The target is a chalcone isomerase domain-containing protein from Chlamydomonadales.

Target sequence: MQQQGEPYRCLGAATRSKTIVFVSVKVYSVAAYVEADKAAKELGVRQRGGFFSDDADYTTAILDGAFNKVIALRLVRDVTGEQFAEAINKSLLPRMQLAGDTASLDTFNNYFNSKSLVTGSEVVLLWNHHAGELEVLVTPPVTAPQEYGQAKPEIRISSLALCRGLFELFLGEKPVVPEARTEWIKGAKTLLESENVKRGKL

Starting nanobody, the binder, numbered sequentially along its chain: QVQLVESGGGLVQAGGSLRLSCAASGSIANAYFVGWYRQAPGKQRELVAAIFDESKPYYADSVKGRFTLSRDNAKNTVYLQMNSLKPEDTAVYYCNVYSMVEYWGQGTQVTVSS

Here is the predicted structure of the unmutated complex.
């Protein structure tokens, strides 16, 4: 049966690991989702327009595309919300200073400062494209990313700079988890291939 | 933001002992890695001792049997007990902690005289 609302498509997932000397320590798993129908159509338009010369063009299409997108991080260790926010802050503060919008980053940090992120908790970051808002939800260990667009966020932050900065940490030229970015490019290609098949059937 | 502050360095004669402390301003109980590095003048920084998660401490061959790494999570402190010190142990010693973010201390000087 068709679910209410448009489903999100998982583009793939990977685990962030840190190699310290001779030991590899898992940090979190990360997945990216897009509004399936809207993203498939946008990728098709970009392909027909000749915008896919290399793999980086697919991540540009995800970042710039007129559809909602989600980064979901599942913790594999207990962390404090302060530690999580500090990791984000170290990466984003210079960018938010240049944008003149450190207030949005402060709001993001204050939300996480009250959180305890146990193993299996999921941090859901939804970039609402139309609204120009970041929607944030922290869930206890749950299994299904059903209807992210229908889930009630715990906070909303109106900031294109924060949305783009956060998503570029994962989709940009220096991705935090290169293996995830590679999987998401493959997922986007698969989504595009599915759209091309539909279009060819008329 | 977690800050690390080293203490306990100083001047000691060969064969002596020192105890380095690394006090953290926040919890380090969930750290993946706690350890000590050292850097002698004109040399690259090298790992001296570390604890990975719940593993037994690792020690560099040059310090094994003489140095003991421990931590007290209730006090958010990491210790390096250094016994039977040699002139070649002369260096700046740095505390390093990794959880979600990598933290470094400012370093503490250890000088071992002949």

Nothing here was tested at the bench: all structures and effects on binding are computed predictions.

## Position 101

Problem: Val101, in the binder's CDR3, lies against target Glu86 and Ala87. What does Val101Thr do?

Solution: It is predicted to be tolerated, with no clear gain, so the starting sequence remains the working design. Threonine contacts target Lys90 instead, and the binder's backbone gains hydrogen bonds to Glu86 and Lys90. These exchanges apparently even out.

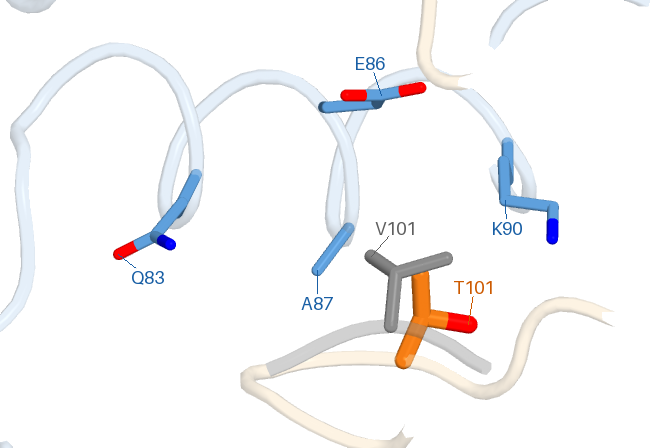
Val101Thr near target Glu86, Ala87 and Lys90, with the old side chain gray, the new one orange and target residues blue. The close-ups each come from a single predicted structure, whose polar contacts are dashed; only those that persist from model to model count as bonds in the text.

## Positions 32, 33, 52 and 100

Problem: Binder Tyr32 (CDR1) touches target Val25, Val27 and Arg77; Phe33 touches Ile20; Phe52 (CDR2) covers Ile20 through Val23; and Met100 meets Tyr28, Val79 and Phe84. How does Tyr32His/Phe33His/Phe52Tyr/Met100Phe fare?

Solution: The calculation disfavors it and finds no reliable binding arrangement. More polar rings may suit these greasy surfaces poorly, or rigid phenylalanine may not fit where methionine bends.

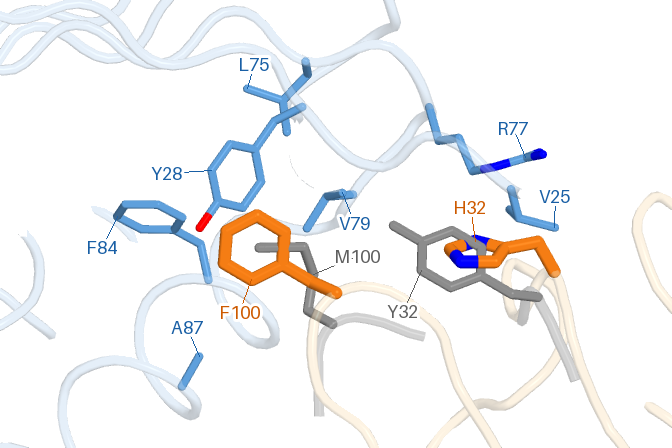
Met100Phe and Tyr32His, with target Val25, Tyr28, Arg77, Val79 and Phe84.

## Positions 30, 33, 53 and 98

Problem: Binder Asn30 hydrogen-bonds to target Gln83 and the Asp78 backbone, Phe33 touches Ile20, Asp53 forms a salt bridge with Arg77, and Tyr98 rests on Lys18 and Ile20. What follows from Asn30Asp/Phe33Gln/Asp53Asn/Tyr98Lys?

Solution: A much weaker binder is expected, and its placement is uncertain. Charge could explain this: the variant neutralizes Arg77's partner and puts like charges near target Asp78 and Lys18.

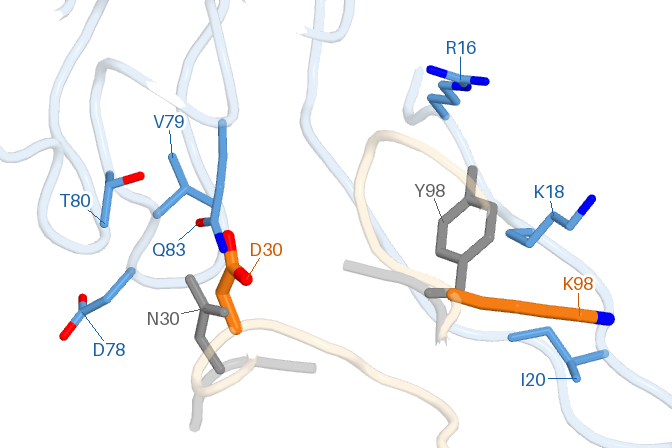
Asn30Asp and Tyr98Lys, overlaid on the earlier design's pose, near target Arg16, Lys18, Asp78 and Gln83.

## Position 53

Problem: Binder Asp53, in CDR2, pairs with target Arg77. What is the effect of Asp53Ser alone?

Solution: It is predicted to destabilize the complex, and no dependable pose emerges. Serine is short and uncharged, so the likely cost is the salt bridge.

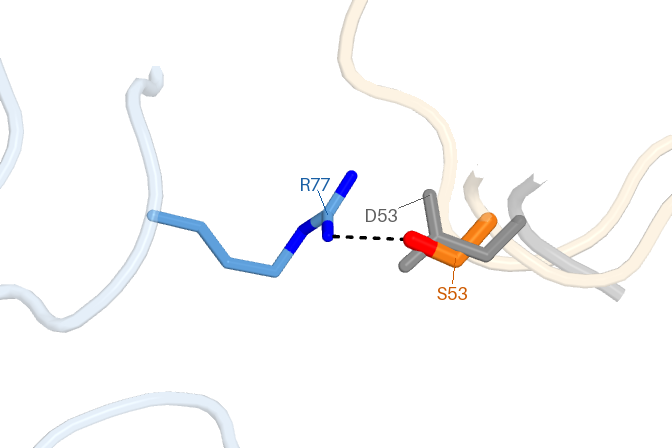
Asp53Ser beside target Arg77.

## Position 99

Problem: Binder Ser99, in CDR3, only grazes target Gln83. How does Ser99Ile compare?

Solution: This variant is expected to be a much stronger binder and becomes the working design. Isoleucine packs against Gln83. In CDR1, the Ala31 backbone gains a hydrogen bond to target Arg77, and Tyr32 gains one to the Lys26 backbone, although Phe52 and Val101 lose some packing. The larger, branched side chain probably fills spare space and may steady the loops.

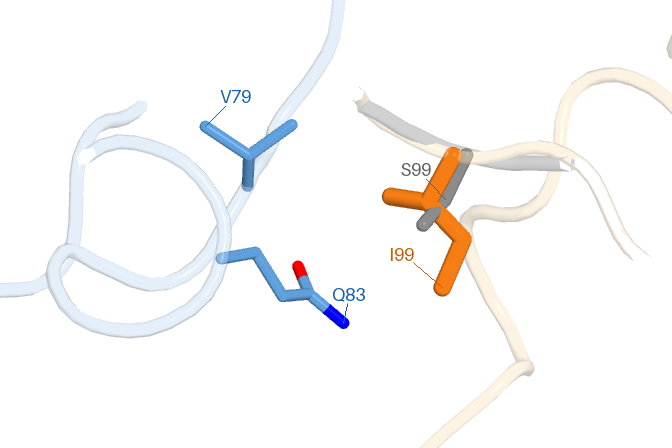
Ser99Ile with target Val79 and Gln83.

## Positions 30 and 32

Problem: Binder Asn30 now hydrogen-bonds to target Arg77, Asp78 and Gln83, while Tyr32 spans Val25 through Val27 and Arg77. What about Asn30Trp/Tyr32Asp?

Solution: The pair is predicted to be severely damaging, leaving the docking unresolved. Bulky tryptophan may disrupt asparagine's hydrogen bonds, and aspartate brings charge to a partly hydrophobic patch. Either could be responsible.

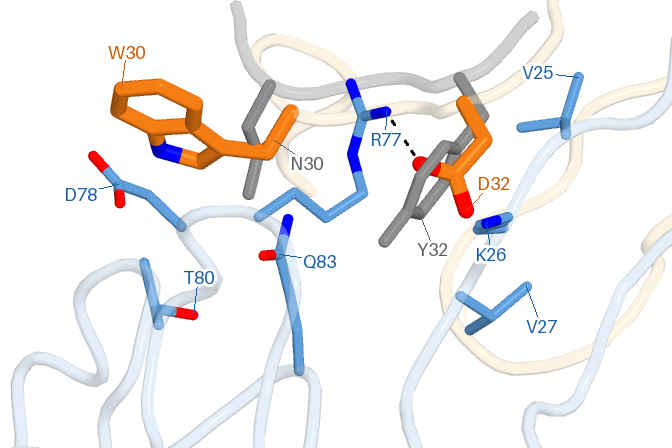
Tyr32Asp and Asn30Trp, with target Val25, Val27, Arg77, Asp78 and Gln83.

## Position 52

Problem: Binder Phe52 sits against target Ile20, Phe22 and Val23. What happens with Phe52Ile?

Solution: The substitution is disfavored by the calculation. Isoleucine keeps Ile20 and Val23 but misses Phe22, and binder Tyr32 and Met100 also lose contacts. In this setting, the ring's reach seems useful.

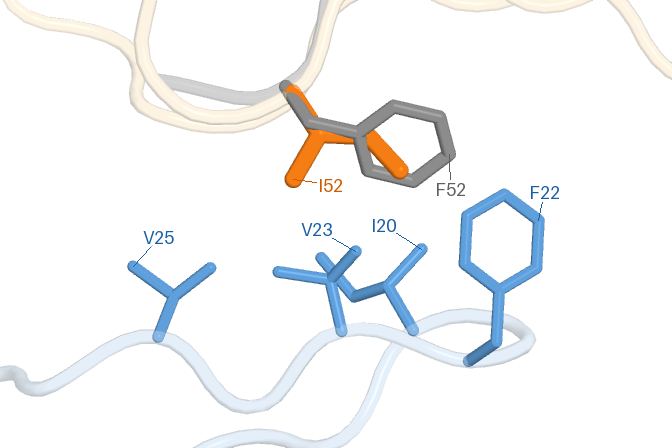
Phe52Ile with target Ile20, Phe22 and Val23.

## Positions 30 and 98

Problem: Binder Asn30 bonds to target Arg77, Asp78 and Gln83, and Tyr98 lies across Lys18, Ile20 and Val27. How does Asn30Asp/Tyr98Ser fare?

Solution: It is predicted to destabilize the complex greatly, with no trustworthy pose. Aspartate lacks asparagine's hydrogen-bond donor, and serine cannot cover tyrosine's surface; both may contribute.

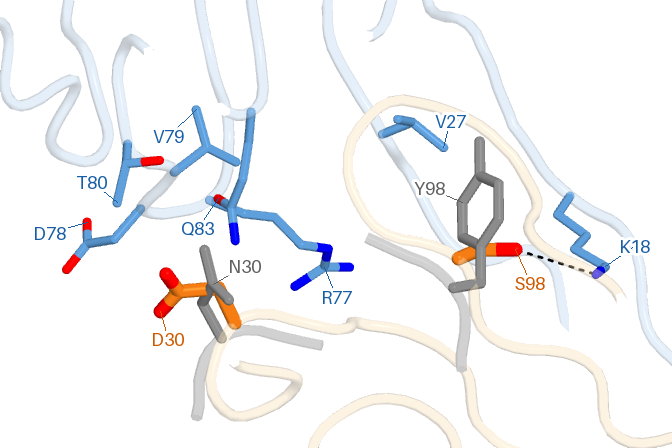
Asn30Asp and Tyr98Ser, with target Lys18, Val27, Asp78 and Gln83.

## Position 32

Problem: Binder Tyr32 contacts target Val25, Lys26, Val27 and Arg77, and hydrogen-bonds to the backbone there. What does Tyr32Ile do?

Solution: It is predicted to be tolerated, and the working design is unchanged. Isoleucine retains only the packing against Val25 and Arg77, which suggests that this matters more than tyrosine's hydrogen bonds.

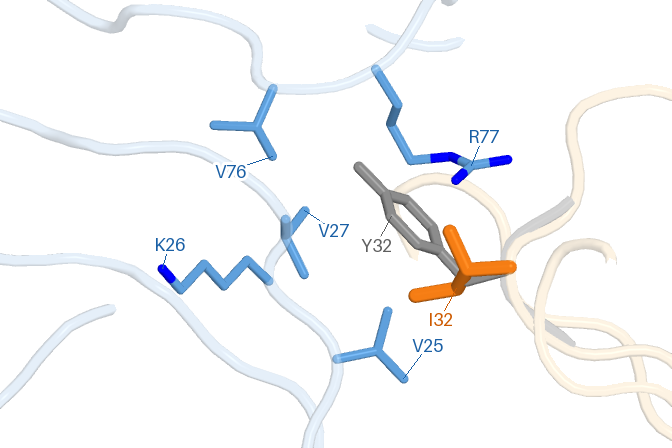
Tyr32Ile with target Val25, Lys26, Val27 and Arg77.

## Positions 101 and 102

Problem: Binder Val101 touches target Ala87, while Glu102 only brushes Lys18 and Lys90. What comes of Val101Thr/Glu102Asp?

Solution: The pair is predicted to be advantageous and joins the working design. Thr101 contacts Ala87 and Lys90; Asp102 forms a salt bridge with Lys18 and a backbone hydrogen bond to Lys90. Binder Tyr32 loses some contacts. The shorter acid may position its charge better, but it is never tested alone, and Val101Thr was neutral only in an earlier background.

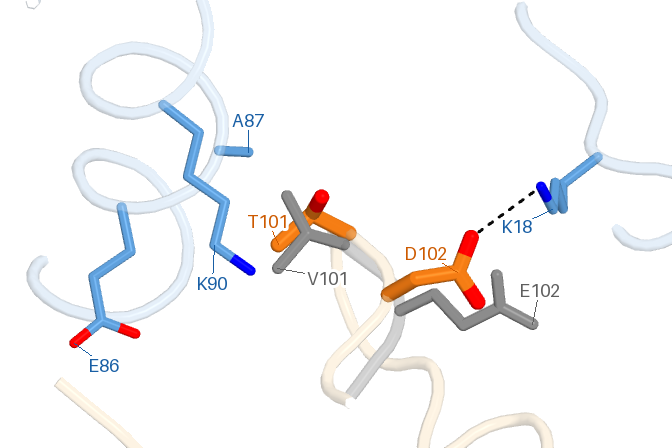
Val101Thr and Glu102Asp, with target Lys18, Ala87 and Lys90.

## Positions 33, 52, 53 and 103

Problem: Binder Phe33 touches target Ile20; Phe52 covers Ile20, Phe22 and Val23; Asp53 pairs with Arg77; and Tyr103 hydrogen-bonds to Glu86. How does Phe33Leu/Phe52Asn/Asp53Glu/Tyr103Ser compare?

Solution: The calculation strongly disfavors it. Leu33 and Glu53 preserve their predecessors' contacts, whereas Asn52 and Ser103 make no lasting ones. Lost hydrophobic cover and the missing Glu86 bond are the likelier causes.

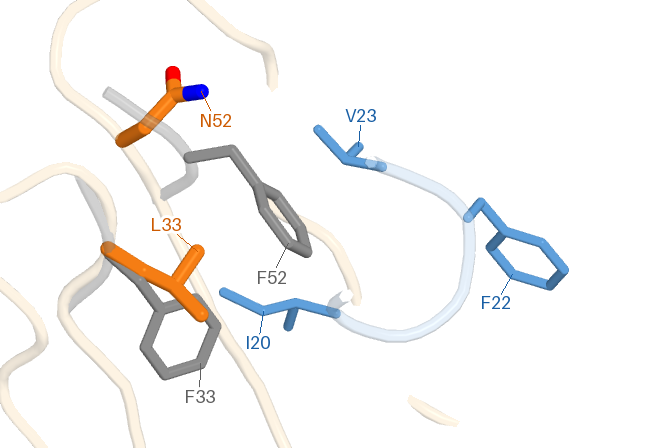
Phe52Asn and Phe33Leu, with target Ile20, Phe22 and Val23.

## Positions 30, 99, 102 and 103

Problem: Binder Asn30 bonds to target Arg77, Asp78 and Gln83; Ile99 packs against Gln83; Asp102 engages Lys18 and Lys90; and Tyr103 bonds to Glu86. What about Asn30Asp/Ile99Tyr/Asp102Gln/Tyr103Asn?

Solution: This is expected to be a far weaker binder, and it cannot be placed with confidence. Glutamine cannot form the salt bridge, and tyrosine may crowd Gln83. Every variant containing Asn30Asp fares badly, though always alongside other substitutions.

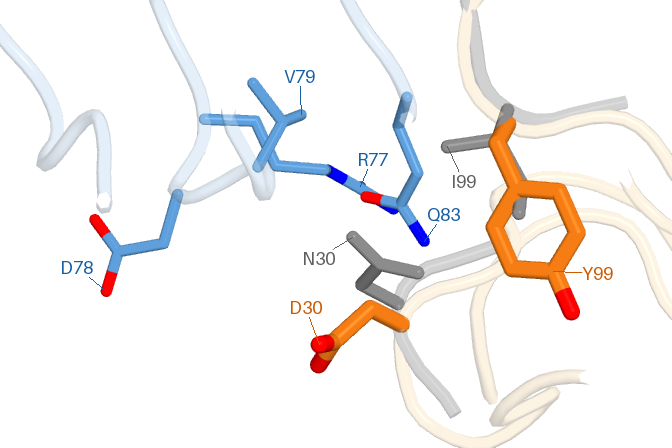
Asn30Asp and Ile99Tyr, overlaid on the earlier design's pose, near target Arg77, Asp78 and Gln83.

## Positions 32, 33, 52 and 57

Problem: Binder Tyr32 meets target Val25, Lys26 and Arg77; Phe33 touches Ile20; Phe52 covers Ile20, Phe22 and Val23; and Pro57 (CDR2) has no consistent contact. What follows from Tyr32Ile/Phe33Ser/Phe52Ile/Pro57Thr?

Solution: The combination is predicted to stabilize the complex and becomes the working design. Ile32 holds Val25 and Arg77, Ser33 touches Ile20, Ile52 holds Ile20 and Val23, and Thr57 stays clear. Binder Tyr58 shifts from target Phe22 to Val21, and Tyr98 gains a hydrogen bond to Arg16, while Ala31 and Leu47 lose contacts.

Earlier, Tyr32Ile alone was neutral and Phe52Ile alone was disfavored. Shrinking neighboring side chains together may let the binder settle differently, but the contacts do not fully explain the gain.

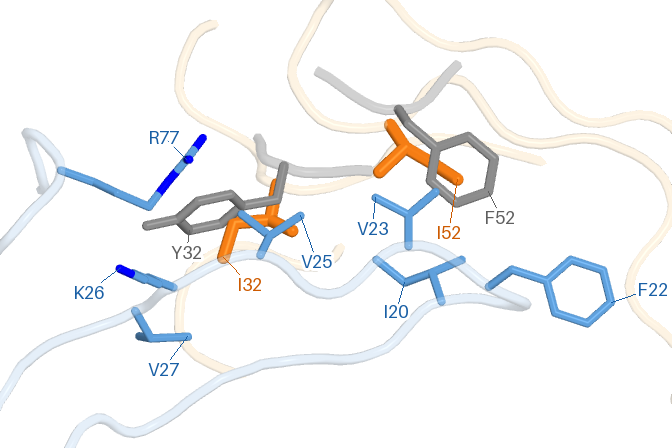
Tyr32Ile and Phe52Ile, with target Ile20, Phe22, Val23, Val25 and Arg77.

## Positions 99 to 102

Problem: Binder Ile99 touches target Gln83; Met100 nestles among Val27, Tyr28, Val79, Gln83 and Phe84; Thr101 meets Ala87 and hydrogen-bonds to Lys90; and Asp102 pairs with Lys18. What does Ile99Ser/Met100Leu/Thr101Val/Asp102Glu do?

Solution: It is predicted to be highly damaging. Ser99 hardly reaches Gln83, Leu100 misses Val27 and Tyr28, Val101 leaves Lys90, and Glu102 loses the salt bridge. Binder Asn30 also loses its bonds to Asp78 and Gln83. Undoing the earlier CDR3 gains could account for this, so leucine's share is unknown.

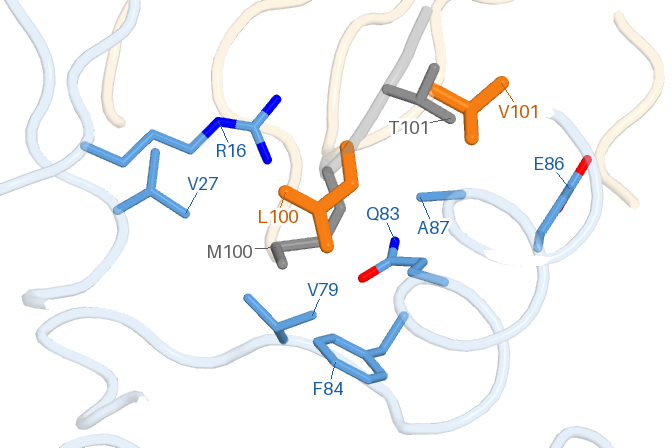
Met100Leu and Thr101Val, with target Val27, Val79, Phe84, Glu86 and Ala87.

## Positions 32, 52, 56 and 101

Problem: Binder Ile32 contacts target Val25 and Arg77, Ile52 contacts Ile20 and Val23, Lys56 skims Val23, and Thr101 meets Ala87 and Lys90. How does Ile32Asp/Ile52Leu/Lys56Val/Thr101Tyr fare?

Solution: It is heavily disfavored by the calculation. All four positions keep their neighbors, and Asp32 even adds a salt bridge to Arg77, but the hydrogen bond from position 101 to Lys90 disappears, as does Ser33's contact with Ile20. Burying charge beside Val25 may be costly, though the contacts alone do not explain so large a drop.

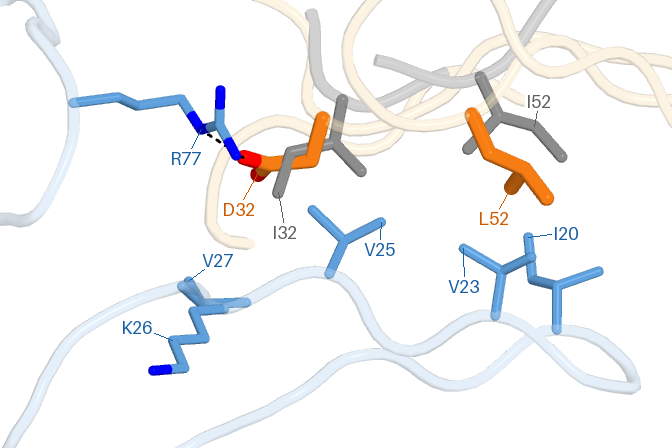
Ile32Asp and Ile52Leu, with target Ile20, Val23, Val25 and Arg77.

## What the predictions favor

The best design carries Tyr32Ile/Phe33Ser/Phe52Ile/Pro57Thr/Ser99Ile/Val101Thr/Glu102Asp. It is expected to be a much stronger binder than the start, with a confidently modelled interface.

Final sequence: QVQLVESGGGLVQAGGSLRLSCAASGSIANAISVGWYRQAPGKQRELVAAIIDESKTYYADSVKGRFTLSRDNAKNTVYLQMNSLKPEDTAVYYCNVYIMTDYWGQGTQVTVSS

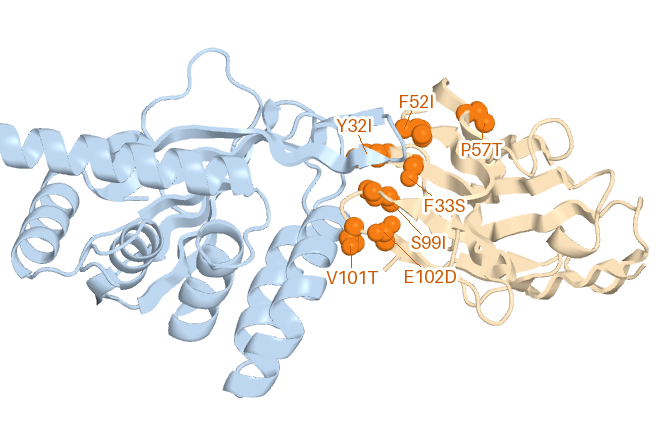
The final complex, with the target pale blue, the binder pale orange and side chains that differ from the start as orange spheres.

The predictions favor hydrophobic packing bordered by well-placed polar groups. In the binder's CDR3, isoleucine at 99 against target Gln83 is the clearest single gain, next to a flexible Met100 reaching Val27, Tyr28, Val79 and Phe84. Binder position 32 accepts tyrosine or isoleucine against target Val25 and Arg77. Position 52 suits a hydrophobe against Ile20 and Val23, with isoleucine favored only together with the substitutions at 32, 33 and 57.

Around this core, the calculation favors acids at binder 53 and 102, facing target Arg77 and Lys18. Hydrogen bonds run from binder Asn30 to Asp78 and Gln83, Tyr98 to Arg16, Thr101 to Lys90, and Tyr103 to Glu86.

The predictions argue against removing the charge at 53 or returning to serine at 99. On the weaker evidence of combined substitutions, they also discourage replacing Asn30, Tyr98, Met100 or Tyr103, putting an acid at 32, or making position 52 polar.